Researcher: How does a binder grip greasy helices that are fringed with arginines? It has to bury the leucines and methionines while accommodating the charges beside them. Our target is a MerR family transcriptional regulator from an unclassified Variovorax, possibly a single domain of it.

The target sequence is: MAHVPDTITVREAAERLGVTPRTLKYYEELGIVVPVRSEGRYRLYQAADLEKLSRVLRMRSLGFSLTTITAMIQKPFEPSEDGGRPRLSNASLKELKETLVKQLDALDTRVAQVRRELKDAATMQAQLRRDIDYVERRLTGESLESVLEERRREQPAKAVLPATRKRPEK

The starting design, an 80-residue minibinder, is: EEELLEKLKELLEEFEELLEDNDEYSAIWEFLYAMDKFSEEYEEFIKENGGEYDLEAEENYLEMMIKLFKIFLEYIDKNQ

Modeller: Every structure and binding effect here is computed, not measured. In the starting model, binder helix 2 lies against target Met59, Leu62, Met72 and a nearby loop. Binder helix 3 follows the long target helix from Leu96 to Leu118.

Researcher: What does the edit W29Y do in binder helix 2?

Modeller: Predicted binding is about the same, so the start remains the working design. Tryptophan packs against target Arg55 and Ile73, while the smaller tyrosine keeps only Arg55.

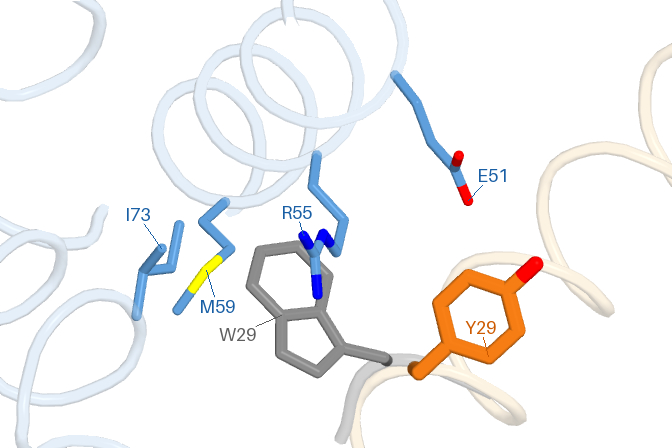
W29Y near target Arg55 and Ile73, with the old side chain gray, the new one orange and target residues blue. In every panel, a dashed line is a polar contact in that particular model; the description keeps to bonds found in a majority of the models.

Researcher: And Y25L, a turn earlier?

Modeller: This candidate is predicted to bind much as before and is set aside. Tyrosine lies against target Met72, Pro76, Arg87 and Leu88, whereas leucine reaches just Pro76. The contacts don't explain why that loss is tolerated.

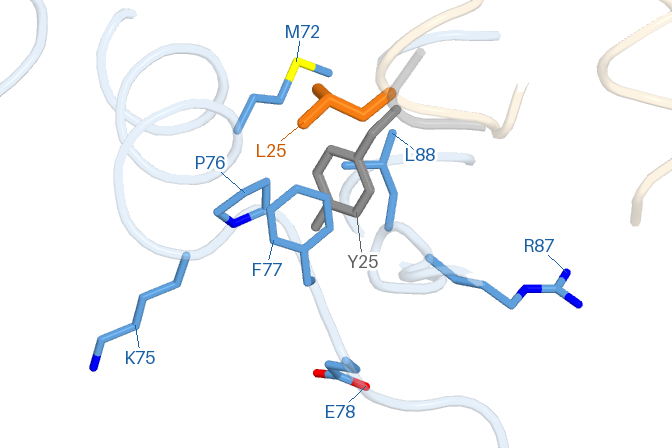
Y25L with target Met72, Pro76, Arg87 and Leu88.

Researcher: What about I28F, in the same helix?

Modeller: It is predicted to bind better and becomes the working design. Isoleucine touches target Met72, Leu88 and Leu96. Phenylalanine gives up Leu88 but adds Met59 and Phe64, so the larger ring probably fills a hydrophobic pocket more completely. Nearby, binder Glu24 picks up packing against Leu88, and binder Leu32 loses Met59.

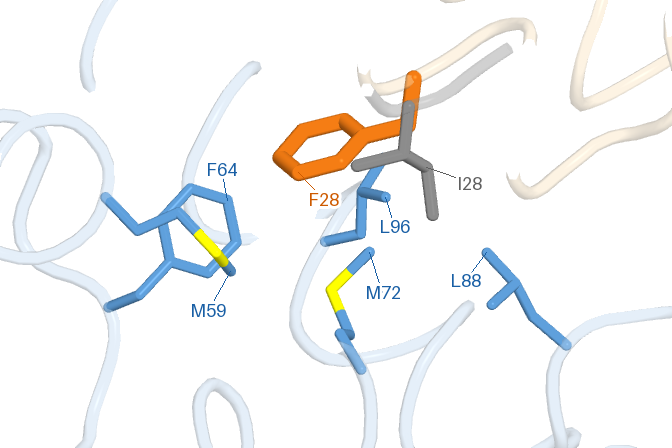
I28F among target Met59, Phe64, Met72, Leu88 and Leu96.

Researcher: How does D36K, a charge reversal in helix 2, fare?

Modeller: The prediction hardly moves, and the edit is dropped. Aspartate forms a salt bridge with target Arg58, while lysine only grazes Ser54 and Arg58. That bridge may be worth little, since water competes for charges at an interface's edge.

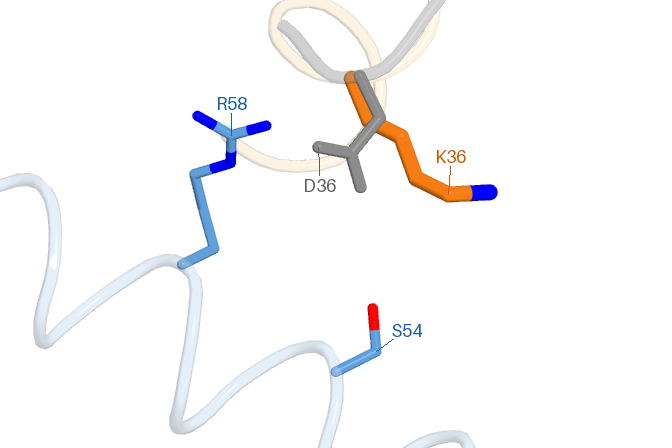
D36K beside target Ser54 and Arg58.

Researcher: Suppose D36K is combined with Y53R, in the loop before helix 3?

Modeller: The pair is predicted to bind no differently, so neither stays. Lysine rests against target Arg58 without a bridge. Binder position 53 trades a hydrogen bond to target Arg110 for a salt bridge with Glu117, and binder Glu58 loses its bridge to Arg110.

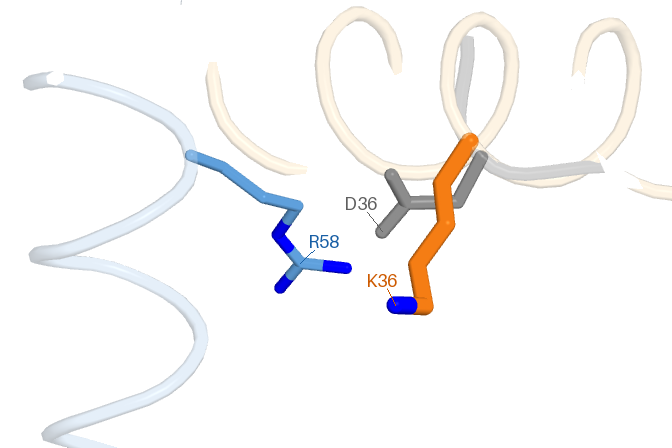
D36K beside target Arg58.

Researcher: And Y53R alone?

Modeller: Predicted binding is level, and the working design stands. Arginine again pairs with target Glu117 in place of tyrosine's bond to Arg110, apparently an even exchange of polar partners.

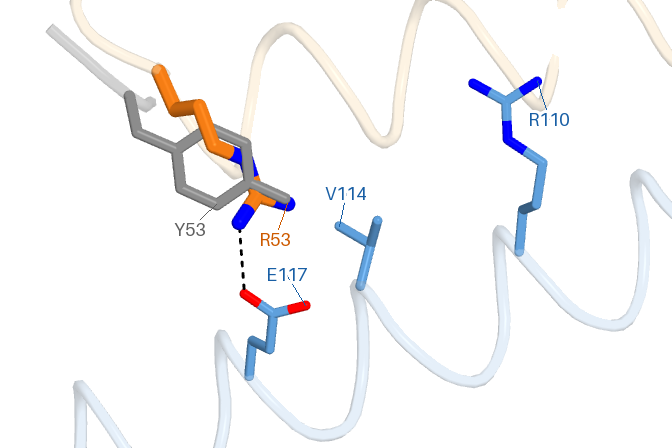
Y53R with target Arg110, Val114 and Glu117.

Researcher: What happens with N22Q, in the loop before helix 2?

Modeller: No real change in binding is predicted, so asparagine stays. It makes a backbone hydrogen bond to target Arg85, while glutamine finds no lasting partner. That bond looks dispensable.

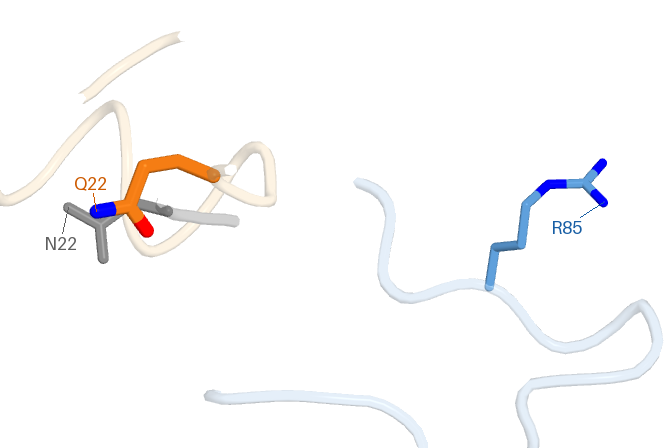
N22Q near target Arg85.

Researcher: Does E24H, at the start of helix 2, make a difference?

Modeller: Not to predicted binding, and it isn't kept. Histidine preserves glutamate's packing on target Arg87 and Leu88 and its hydrogen bond to the Leu88 backbone. It loses a salt bridge to Arg87 but reaches Leu93, which may compensate.

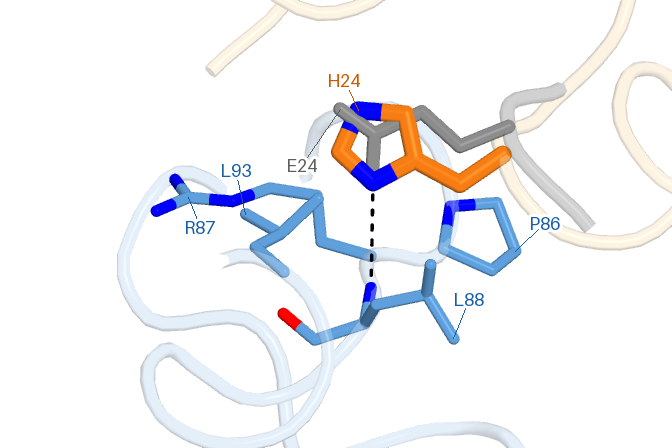
E24H with target Arg87, Leu88 and Leu93.

Researcher: What if Y25F removes the tyrosine's hydroxyl?

Modeller: That candidate is expected to match the working design and doesn't replace it. Both rings touch target Met72 and Leu88, with phenylalanine exchanging Lys75 for Pro76 and Phe77. The hydroxyl seems unnecessary against this largely nonpolar patch.

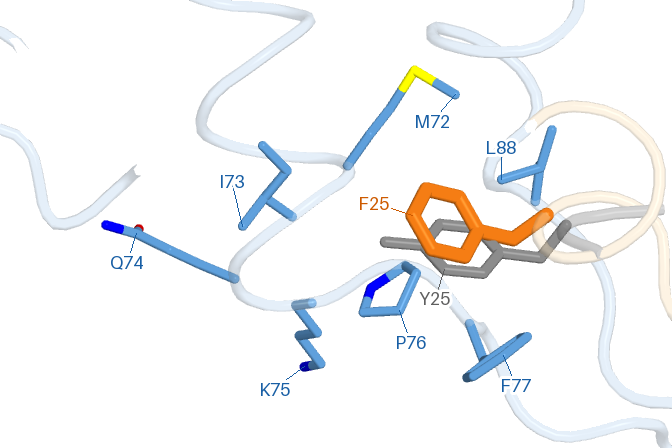
Y25F with target Met72, Lys75, Pro76, Phe77 and Leu88.

Researcher: How about Y53R with Q80S, at the binder's C-terminus?

Modeller: Modelled binding holds steady, and both are left behind. Arginine bridges to target Glu117, while binder Glu58 loses Arg110 and binder Asn22 loses Arg85. At the terminus, glutamine and serine alike merely brush the target near Leu93.

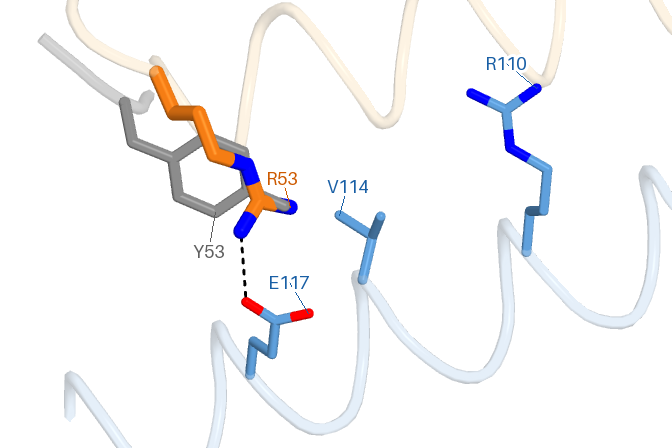
Y53R near target Arg110 and Glu117.

Researcher: And E24I together with W29Y?

Modeller: They are predicted to bind about as well as the working design, which stays. Isoleucine still packs on target Arg87 and Leu88 but loses glutamate's salt bridge and hydrogen bond. Tyrosine keeps target Arg55, releases Met59 and Ile73, and hydrogen-bonds to Glu51. Binder Leu32 gains Arg55 and Met59, perhaps offsetting the losses.

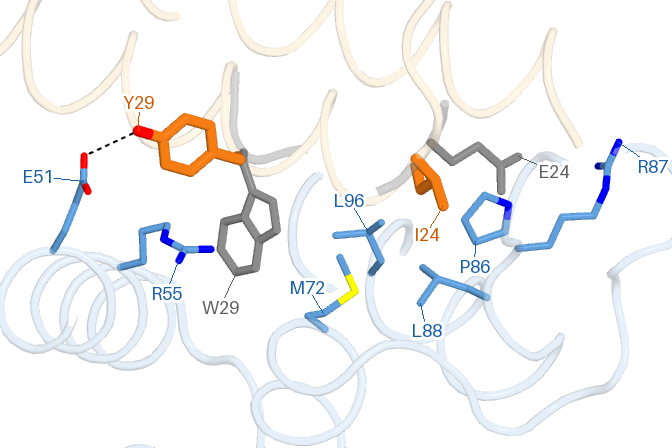
E24I and W29Y with target Glu51, Arg55, Arg87 and Leu88.

Researcher: What does D77F do near the end of helix 3?

Modeller: It leaves predicted binding essentially unchanged and isn't adopted. Aspartate's salt bridge with target Lys97 gives way to ring packing on the same residue. Lysine has a hydrocarbon stem as well as a charged tip, which may let it accept either partner.

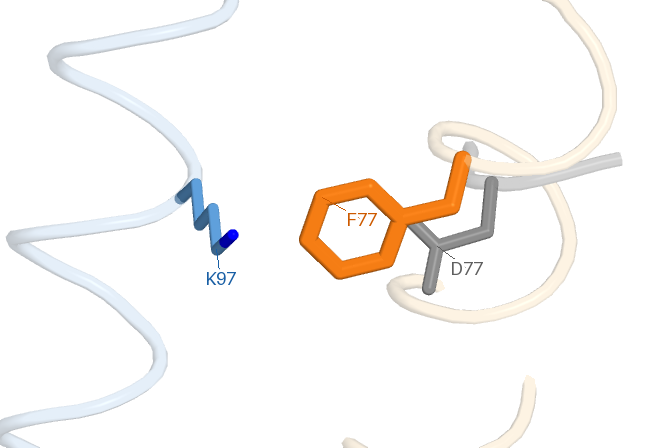
D77F beside target Lys97.

Researcher: What about Y25L paired with E74K, in helix 3?

Modeller: This candidate is predicted to bind better, and both edits enter the working design. Tyrosine touches target Met72, Lys75 and Leu88, while leucine sits against Met72, Pro76, Phe77 and Leu88, a plausible hydrophobic fit. Neither glutamate nor lysine at binder position 74 holds a target contact, though the swap makes the binder less negative. Y25L alone was neutral before I28F, and E74K has no separate test, so neither can take the credit.

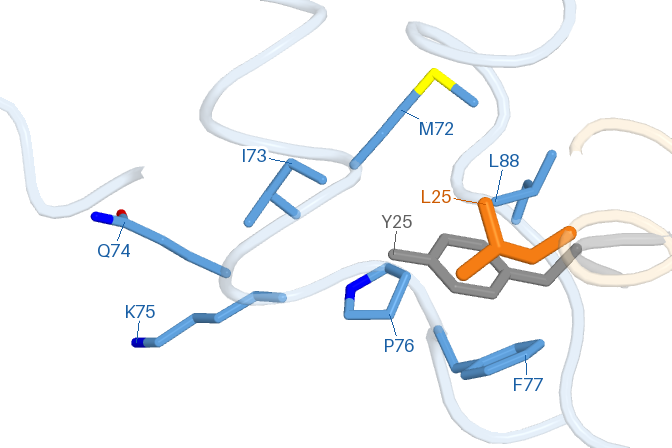
Y25L with target Met72, Pro76, Phe77 and Leu88.

Researcher: How do L32E in helix 2 and I76V in helix 3 fare together?

Modeller: The pair is predicted to bind far worse and is discarded. Leucine packs on target Arg55 and Arg58, whereas glutamate loses Arg55 and forms a salt bridge with Arg58. Valine touches target Leu96 instead of isoleucine's Leu93, and binder Phe69 loses Leu104. Stripping water from a charge beside the hydrophobic core could outweigh the new bridge, but the smaller valine could also loosen packing. This candidate can't separate the two.

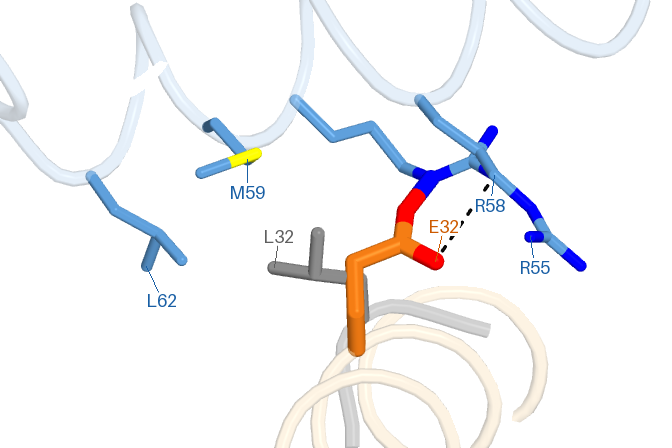
L32E with target Arg55, Arg58, Met59 and Leu62.

Researcher: What does D36K do on the current working design?

Modeller: Binding is predicted to be much the same, so aspartate remains. Its bridge to target Arg58 again gives way to glancing contact with Ser54 and Arg58, which suggests charge matters little at this position.

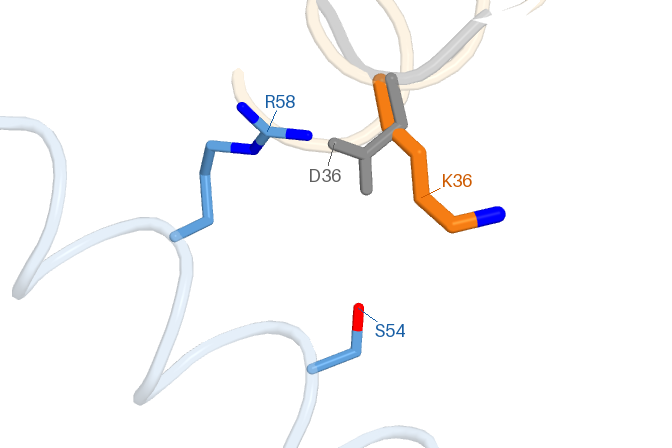
D36K near target Ser54 and Arg58.

Researcher: And W29Y with Y53R?

Modeller: Neither gain nor loss is predicted, and neither is retained. Tyrosine keeps target Arg55 and Met59 but loses Ile73, while arginine swaps the Arg110 bond for the Glu117 bridge. Binder Leu32 gains target Met59, and binder Ile76 gains Leu96.

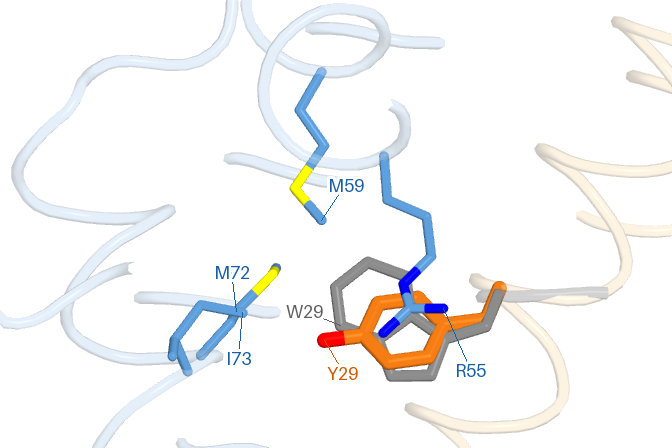
W29Y with target Arg55, Met59 and Ile73.

Researcher: What about W29Y by itself on this design?

Modeller: The prediction is a tie, so tryptophan stays. Tyrosine holds target Arg55 but lets go of Met59 and Ile73. Binder Leu32 takes up Met59, possibly covering for the smaller ring.

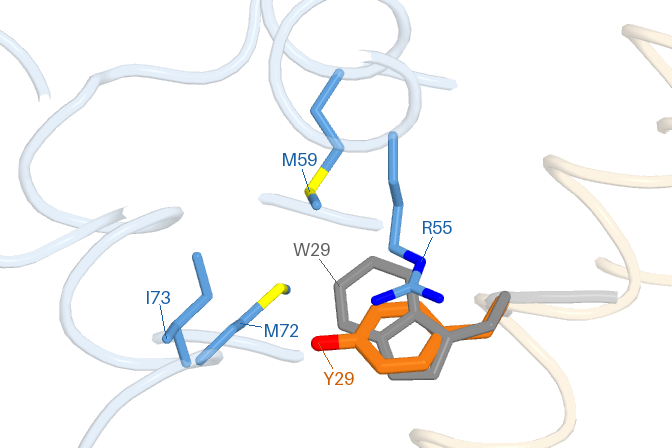
W29Y beside target Arg55, Met59 and Ile73.

Researcher: How do L55Y and E58Y fare, early in helix 3?

Modeller: They bring no clear shift in predicted binding and aren't carried forward. Binder Tyr55 keeps leucine's contacts with target Glu117 and Leu118 but loses Val114. Binder Tyr58 keeps Val114 and replaces glutamate's salt bridge to Arg110 with packing. Binder Glu59 loses Leu118, so the rings seem to rearrange contacts without improving the fit.

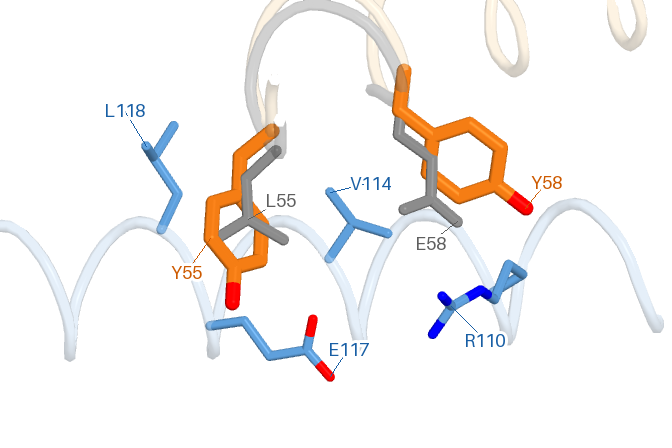
L55Y and E58Y with target Arg110, Val114, Glu117 and Leu118.

Researcher: Which design comes out best overall?

Modeller: The one carrying Y25L, I28F and E74K. It is predicted to bind better than the start, with a confidently modelled interface.

Its sequence is: EEELLEKLKELLEEFEELLEDNDELSAFWEFLYAMDKFSEEYEEFIKENGGEYDLEAEENYLEMMIKLFKIFLKYIDKNQ

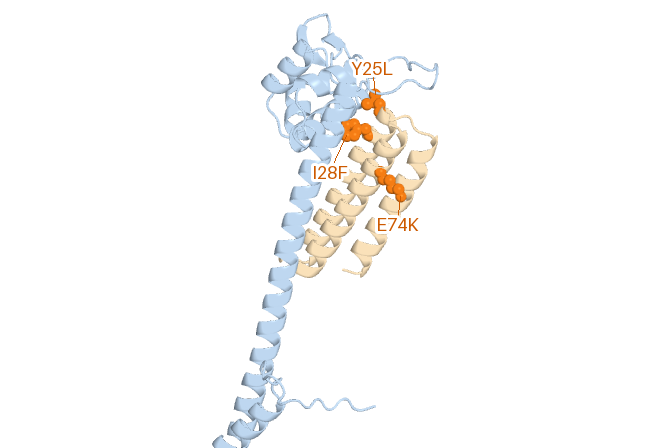
The final complex, with the target pale blue, the binder pale orange and side chains that differ from the start as orange spheres.

Researcher: So what does this target want from a binder?

Modeller: The predictions favor hydrophobic side chains fitted along both binder helices. The clearest preference is phenylalanine over isoleucine at binder position 28, against target Met59, Phe64, Met72 and Leu96. Leucine at 25 suits the target loop around Pro76, though its predicted gain comes only alongside Lys74. Either tryptophan or tyrosine serves at 29.

Binder Phe31 and Met35 cover target Leu100 and Leu62. Binder Leu62, Met65, Ile66, Phe69, Phe72 and Leu73 line the target's long helix from Leu96 to Val111. These positions go unedited, so their role is inferred from contacts alone.

Around the edge, binder positions 22, 24, 36, 53, 58 and 77 tolerate the substitutions tried, and trading polar contacts there brings no predicted gain. The combination to avoid is glutamate at binder position 32 with valine at 76. The predictions favor keeping leucine and isoleucine there, even with a salt bridge on offer.